# Reading the interface of a minibinder against an Enterococcus DUF2513 protein

Target, a DUF2513 domain-containing protein from Enterococcus (possibly one domain of it): MIDYFSLYKTCLQVISEKKPKQLFDFVNYMSEEKVITDALASGTNQELLMQDTLEVVRNLVDDGLVRATPLRTKDGEDYFFDGLTTSGHSYLEALKSPDFLARAKTFLKEEGIPLTPQAVTKALANLFL

Starting design, a 90-residue minibinder: MSEDERDLEELRRLRREKREAKRGFLRRLEELAARTEEERARAGGDEERIERIDEEFVDRALELLAGHMLEHHGYMIMIHRVQMRMRRRR

Co-folded model of the target and the binder:
Amino acid sequence: MIDYFSLYKTCLQVISEKKPKQLFDFVNYMSEEKVITDALASGTNQELLMQDTLEVVRNLVDDGLVRATPLRTKDGEDYFFDGLTTSGHSYLEALKSPDFLARAKTFLKEEGIPLTPQAVTKALANLFL
Amino acid sequence: MSEDERDLEELRRLRREKREAKRGFLRRLEELAARTEEERARAGGDEERIERIDEEFVDRALELLAGHMLEHHGYMIMIHRVQMRMRRRR
């Protein structure tokens, strides 16, 4: 069974760190990741795992976490990727850290956001827009 | 009702609940901000007290955000499972 928590986290990490240009590049990078190699070693069907991974990408784009331009090609689904959105980076940091609150607070200070109710409210509301 | 029709109805429900969860988060955040502004007003020009009030607000606002992100992630997973169930039937 696929660990969807790890799959979503890994997809965000790959897009952020490896900066694939298109879906083929993304799939190649993903093929080396532990979440994928562990699933294959445990007997997960490769085509179903590919379908799961592509569904992650669709959902991350739909939720505004990954910046990508969908392509409709003769050969099927593709994307031009342009990394993570601000919301995507914040979401990935939350998935990576049990100390999310402390890191989010540091982030607000480093971005120069005034620590007033209106400024912080506006900043936090934009994390998932 | 077919399995596909039940799954499509479940997706609509989960997507609606996910949108409602986001609106609930924003509403609670705005309510917290409004209460904090009232506290700041009662502090007058006491800059040290205002600084403490604002720091407490940030801590509470980040707790609301953390809860919202967990809820959002839960909906993403539930939606994903329905989507894959439908795809596997094709």
């Amino acid at each position: 069974m696929i660990d969807y928590f790890s799959l979503y986290k890994t997809c965000l990490q790959v897009i952020s760190e490896k900066k694939p240009k298109q879906l083929f590049d993304f799939v190649n990078y993903m093929s080396e990741e532990k979440v994928i190699t562990d699933a294959l070693a445990s007997g997960t069907n490769q085509e179903l795992l590919m379908q799961d991974t592509l569904e992650v990408v669709r959902n991350l784009v739909d939720d505004g976490l990954v910046r990508a331009t969908p392509l409709r090609t003769k050969d099927g689904e593709d994307y031009f990727f342009d990394g993570l959105t601000t919301s995507g980076h914040s979401y990935l940091e939350a998935l990576k850290s049990p100390d999310f609150l402390a890191r989010a607070k540091t982030f607000l200070k480093e971005e120069g956001i005034p620590l007033t109710p209106q400024a912080v409210t506006k900043a936090l509301a934009n994390l998932f827009l | 009702m077919s399995e596909d029709e039940r799954d499509l109805e479940e997706l609509r429900r989960l997507r609606r609940e996910k949108r409602e969860a986001k609106r609930g988060f924003l509403r609670r955040l705005e309510e917290l901000a409004a209460r904090t502004e009232e506290e700041r007003a009662r502090a007058g020009g006491d800059e040290e007290r205002i600084e403490r009030i604002d720091e407490e607000f940030v801590d509470r606002a980040l707790e609301l955000l953390a809860g919202h992100m967990l809820e959002h992630h839960g909906y993403m997973i539930m939606i994903h499972r329905v989507q894959m169930r439908m795809r596997r039937r094709r």

The site is mostly helical. At one end, target residues from Phe100 to Leu129 form a largely nonpolar surface that meets both binder helices. The binder's second helix continues across an aromatic middle, formed by target Phe5, Tyr8 and Tyr91, to a more polar end around target Gln51, Asp52 and Glu55.

All structures and binding outcomes here are computed predictions, not measurements. Each variant carries mutations in the binder and is compared with the working design, the best one so far.

## The nonpolar end

Were the binder to carry Glu37Gly, how would it fare against the starting design?

Prediction: Likely on par. Glu37, in the binder's first helix, rests against target Pro117 and hydrogen-bonds to target Gln118. Glycine keeps neither interaction, which suggests that they contribute little. The starting design stays.

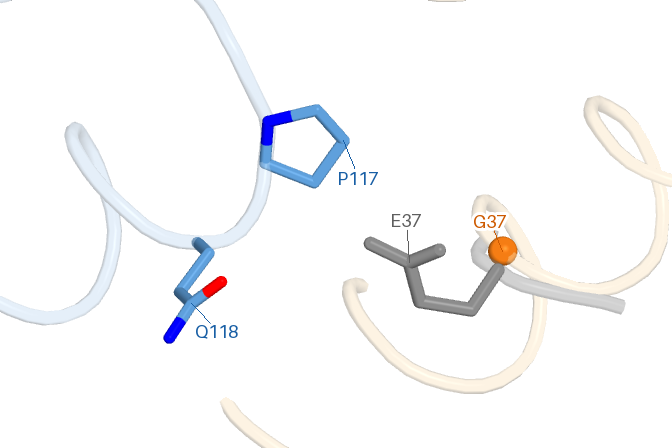
Glu37Gly beside target Pro117 and Gln118, with the old side chain gray, the new one orange and target residues blue. Only one of the repeated predictions is pictured each time, with dashes for its possible hydrogen bonds; the text follows the consensus of the predictions, so the two can differ.

How is binding affected by Leu62Val?

Prediction: Hardly at all. From the second helix, binder Leu62 reaches target Leu101, Ala104, Lys105 and Leu124. The shorter valine keeps only Leu101 and Ala104. Meanwhile binder Ala33 meets target Pro117 and binder Glu63 meets target Leu101, perhaps offsetting the loss. Leucine is retained.

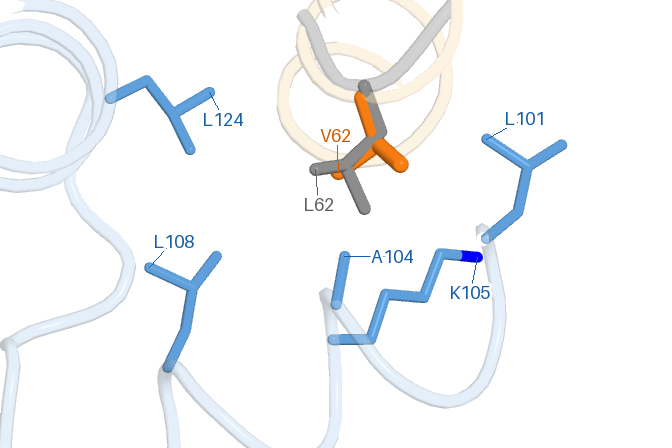
Leu62Val among target Leu101, Ala104, Lys105 and Leu124.

## Along the second helix

Is the variant with Met69Ile and Arg87Tyr going to bind the target worse?

Prediction: No, it is expected to bind far better. Binder Ile69 keeps methionine's contacts with target Tyr91, Ala94 and Phe128 but leaves Phe100. Binder Arg87 forms a salt bridge with target Glu55, yet lies near the like charge of target Arg58; tyrosine instead lies against target Leu48 and Gln51. Elsewhere, binder Met76 trades target Leu65 and Tyr91 for Leu60, and binder His68 leaves target Phe128.

Relief of charge repulsion, new ring packing or the less flexible isoleucine could each help, but their shares cannot be separated here. Both mutations enter the working design.

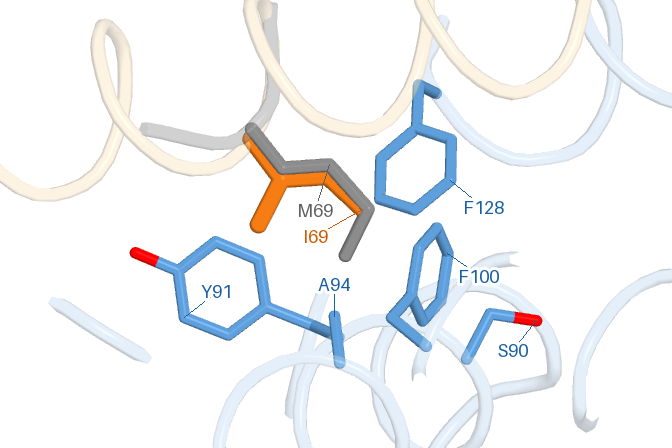
Met69Ile beside target Tyr91, Ala94, Phe100 and Phe128.

Were the binder to carry Met76Phe, how would it compare with the working design?

Prediction: Likely about level. Binder Met76 touches target Tyr8, Asn59 and Leu60 in the middle of the site. Phenylalanine keeps these and adds target Asp63, Leu65 and Tyr91. The ring appears to fit, but its wider reach brings no predicted advantage, so methionine stays.

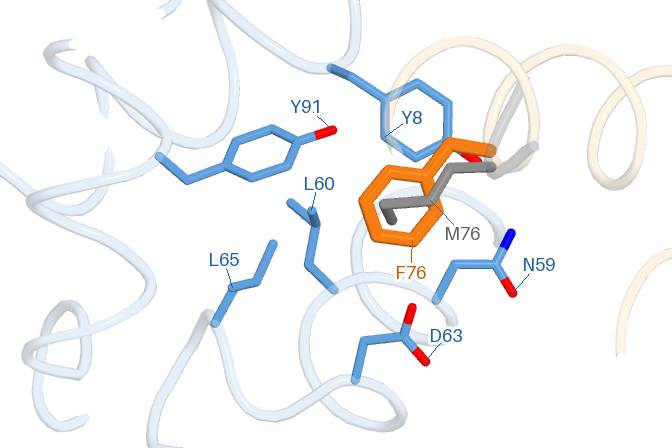
Met76Phe among target Tyr8, Asn59, Leu60, Asp63, Leu65 and Tyr91.

## Around target Leu115 and Ala125

What does Asp54Glu do to binding?

Prediction: Very little. Binder Asp54, in the second helix, only grazes target Leu115, Thr116 and Pro117. Glutamate carries the same charge on a longer chain and settles against Leu115, apparently too peripheral a gain to matter. It is not adopted.

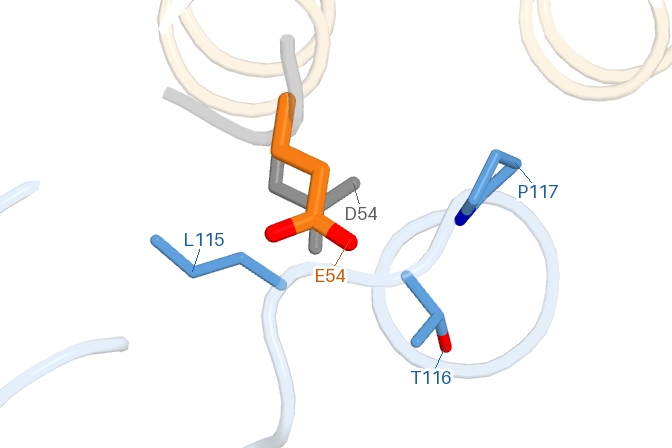
Asp54Glu near target Leu115, Thr116 and Pro117.

Will the Leu26Tyr variant bind worse?

Prediction: No, probably about equally. At this position in the binder's first helix, leucine and tyrosine both rest on target Ala125. The larger side chain finds no additional partner, and leucine remains.

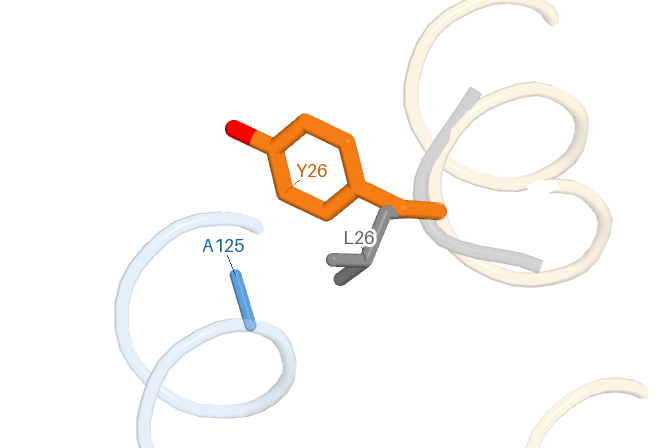
Leu26Tyr next to target Ala125.

## The two ends and the aromatic middle

Were the binder to carry Arg40Ile and Met84Tyr, how would it fare?

Prediction: Likely far worse than the working design. Before the change, Arg40 in the binder's first helix touches target Pro117, and Met84 in its second lies against target Gln51 and Asp52. The variant cannot be placed reliably on the target, so its contacts offer no explanation, and this pair alone cannot show which mutation is responsible. Neither is kept.

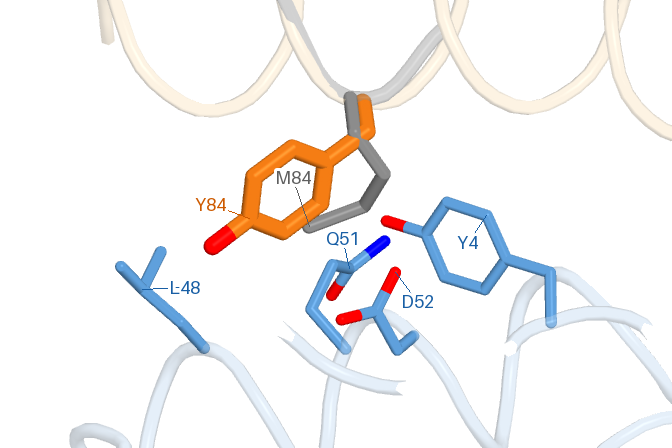
Met84Tyr near target Tyr4, Leu48, Gln51 and Asp52, with the variant laid onto the earlier design's pose.

How is binding affected by His73Phe?

Prediction: Positively. Binder His73, in the second helix, sits among target Phe5, Tyr8, Tyr91 and Leu95 and hydrogen-bonds to Tyr91. Phenylalanine gives up Tyr91 and keeps the others, while binder Met76 gains target Asp63 and Leu65. A plausible reading is that this hydrophobic cluster suits a nonpolar ring well enough to outweigh the lost hydrogen bond. Phe73 joins the working design.

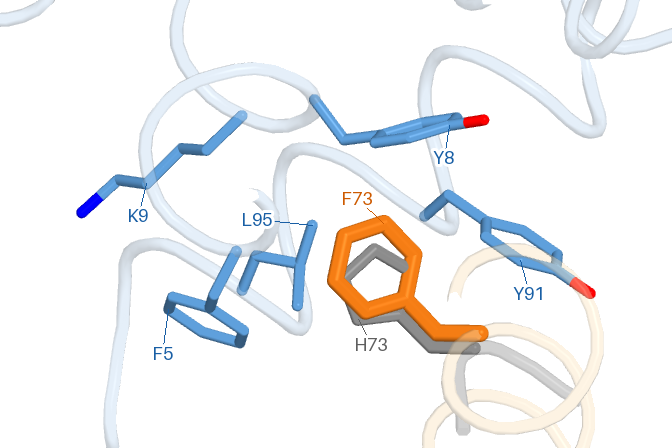
His73Phe among target Phe5, Tyr8, Tyr91 and Leu95.

## The patch at target Pro117 and Val120

Is the variant with Phe57Leu and Glu63Trp going to bind worse?

Prediction: No, likely about the same. Both positions are in the binder's second helix. Leucine covers target Pro117 and Val120 as phenylalanine does, and tryptophan touches target Leu101 as glutamate does. Their unchanged partners fit the level result, and neither mutation is carried forward.

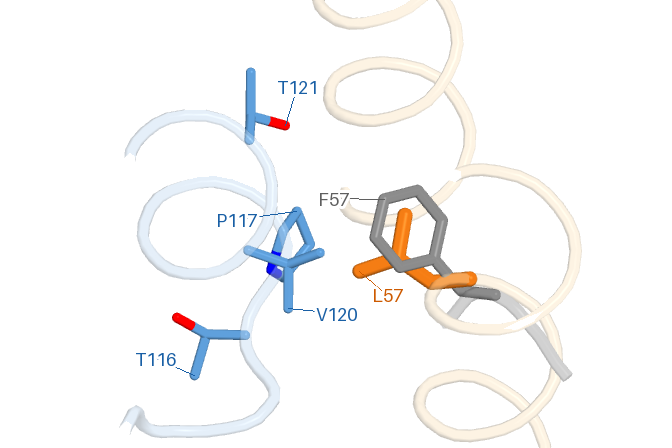
Phe57Leu beside target Pro117 and Val120.

With Phe57Trp instead, how would the binder fare?

Prediction: Likely on par with the working design. Tryptophan also covers target Pro117 and Val120, although binder Leu62 loses touch with target Leu124. The patch seems to accept hydrophobic side chains of several sizes without rewarding bulk. Phenylalanine stays.

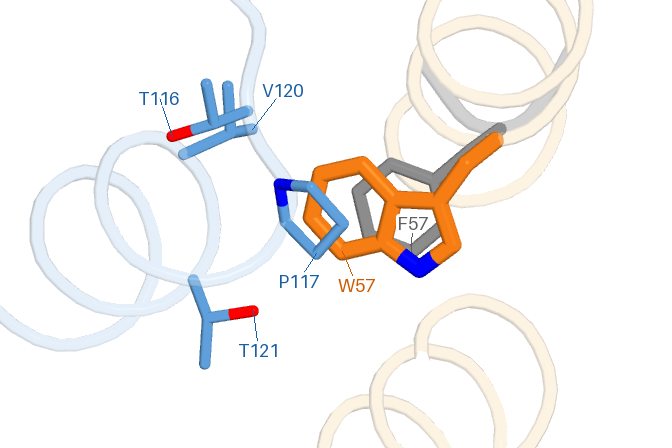
Phe57Trp beside target Thr116, Pro117, Val120 and Thr121.

## Polar and nonpolar partners across the site

How is binding affected by Leu26Gln together with Phe73Tyr?

Prediction: Negatively. Binder Gln26 replaces packing against target Ala125 with a hydrogen bond to its backbone. Binder Tyr73 keeps target Phe5, Tyr8 and Leu95, adds Tyr91, and forms hydrogen bonds with Tyr91 and the Phe5 backbone.

Both mutations put polar groups where nonpolar ones sit, and the new bonds may not repay the cost of stripping away water. The loss cannot be assigned to either alone, and both are dropped.

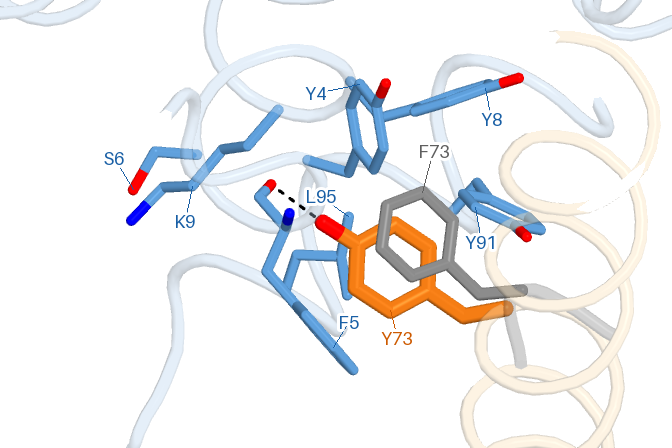
Phe73Tyr among target Phe5, Tyr8, Tyr91 and Leu95.

Will the variant with His80Phe and Gln83Phe bind worse?

Prediction: Yes, likely far worse. In the second helix, binder His80 nestles among target Tyr4, Tyr8, Asp52, Glu55 and Val56, hydrogen-bonding to Tyr8 and Asp52. Binder Gln83 touches target Glu55 and hydrogen-bonds to target Asn59.

No trustworthy complex emerges for the variant. Phenylalanine side chains cannot make those bonds, so losing this polar network is a reasonable suspect, though neither position is tested alone. His80 and Gln83 remain.

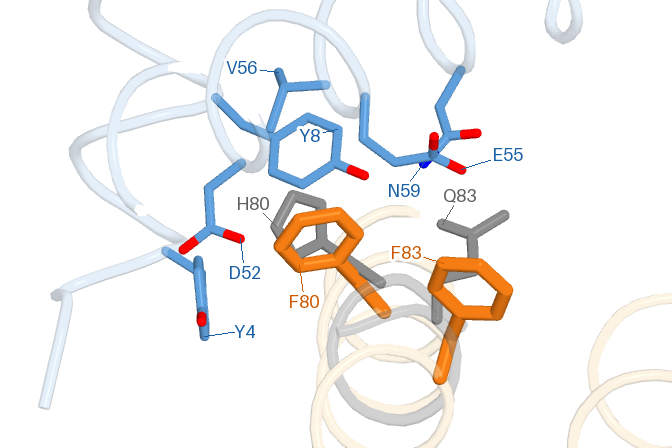
His80Phe and Gln83Phe near target Tyr8, Asp52, Glu55 and Asn59.

Were the binder to carry Ile69Met and Met84Phe, how would it compare?

Prediction: Likely far worse than the working design. Restoring binder Met69 keeps target Tyr91 and Ala94 and adds Ser90 and Phe128. Binder Phe84 keeps target Gln51 and Asp52 and reaches Leu48, which binder Tyr87 no longer touches. Both mutated residues gain partners, so added contact is evidently no guarantee of a better fit. The pair is set aside.

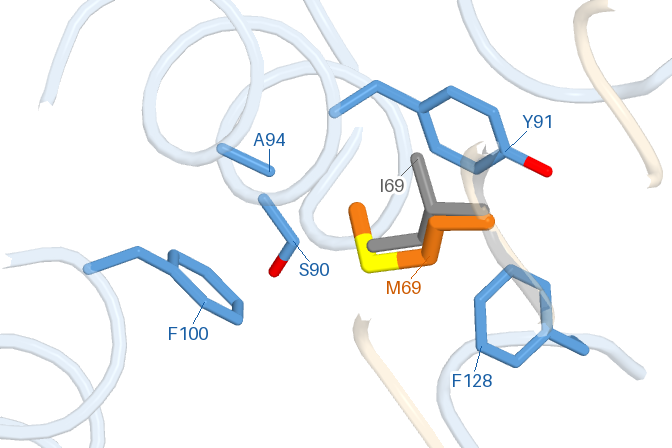
Ile69Met beside target Ser90, Tyr91, Ala94 and Phe128.

What does Met84Phe alone do to binding?

Prediction: It weakens it greatly. Again the ring adds target Leu48 to Gln51 and Asp52, and again binder Tyr87 loses Leu48. This mutation is therefore enough to produce a large predicted loss without Ile69Met.

A rigid ring may compete with binder Tyr87, or fit this polar surface less well than flexible methionine. Either reading would also suit the earlier variant containing Met84Tyr. Methionine stays.

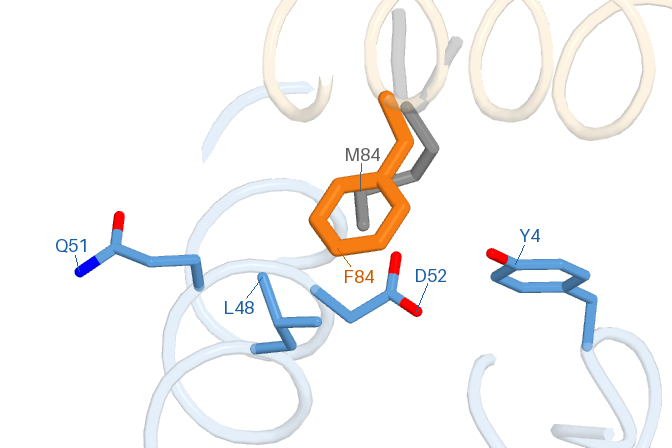
Met84Phe near target Leu48, Gln51 and Asp52, with the old binder laid onto the new pose.

## The rim of the nonpolar surface

Is the His68Val variant going to bind worse?

Prediction: No, probably about equally. Binder His68, in the second helix, touches target Phe128 in the current working design, whereas valine finds no lasting partner. Binder Lys22 also loses its packing and backbone hydrogen bond with Phe128. These interactions appear dispensable, but the working design is unchanged.

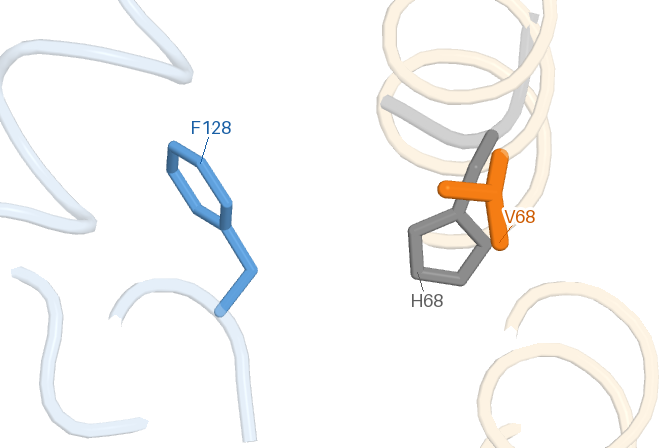
His68Val next to target Phe128.

Were the binder to carry Ala33Gly and Glu55Asp, how would it fare?

Prediction: Likely level with the working design. Binder position 33, in the first helix, only brushes target Pro117 and Thr121 as either residue. In the second helix, binder Asp55 preserves glutamate's salt bridge to target Lys105. Little changes at the interface, and neither mutation is kept.

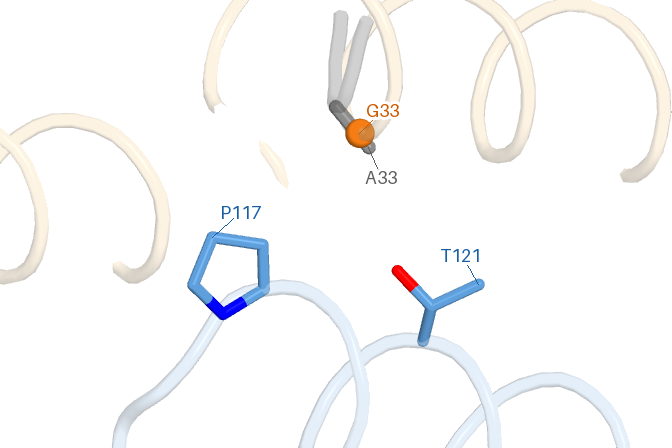
Ala33Gly near target Pro117 and Thr121.

How is binding affected by Ala66His?

Prediction: Positively. Binder Ala66, in the second helix, touches only target Phe100. Histidine keeps that contact, extends to target Ala94 and hydrogen-bonds to its backbone, while binder Ile69 gains Phe100. The larger residue probably fills available space and adds a polar bond without sacrificing packing. His66 is adopted.

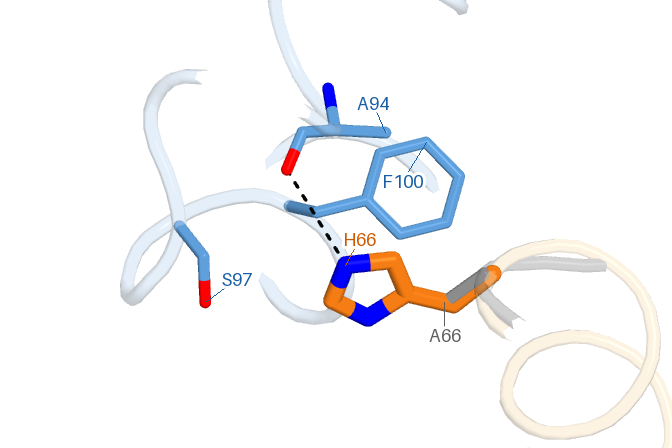
Ala66His beside target Ala94, Ser97 and Phe100.

## The whole interface

The best design overall carries Ala66His, Met69Ile, His73Phe and Arg87Tyr. It is predicted to bind far better than the start, and its interface is modelled with confidence.

Final sequence: MSEDERDLEELRRLRREKREAKRGFLRRLEELAARTEEERARAGGDEERIERIDEEFVDRALELLHGHILEHFGYMIMIHRVQMRMYRRR

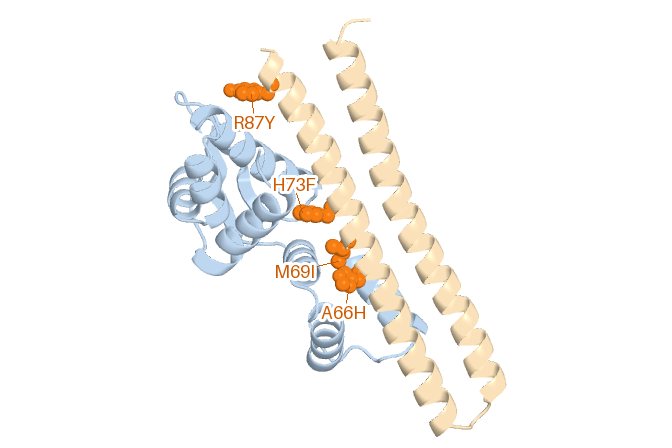
The final complex, with the target pale blue, the binder pale orange and side chains that differ from the start as orange spheres.

The predictions favor a binder whose second helix carries the interface. In the middle, they favor nonpolar Phe73 against target Phe5, Tyr8 and Leu95, and His66, which both packs against target Phe100 and bonds to the backbone of target Ala94. Binder Ile69 and Tyr87 are favored as a pair, placing a branched hydrophobic residue by target Tyr91 and an uncharged ring by target Leu48 and Gln51.

At the polar end, they favor keeping the binder's hydrogen-bonding His80 and Gln83 and its flexible Met84. They argue against an aromatic ring at binder position 84, phenylalanines at both 80 and 83, and the more polar combination of Gln26 and Tyr73. The changes tried near target Pro117 bring no predicted gain. Extra bulk seems to pay only where its shape and polarity match the surface it meets.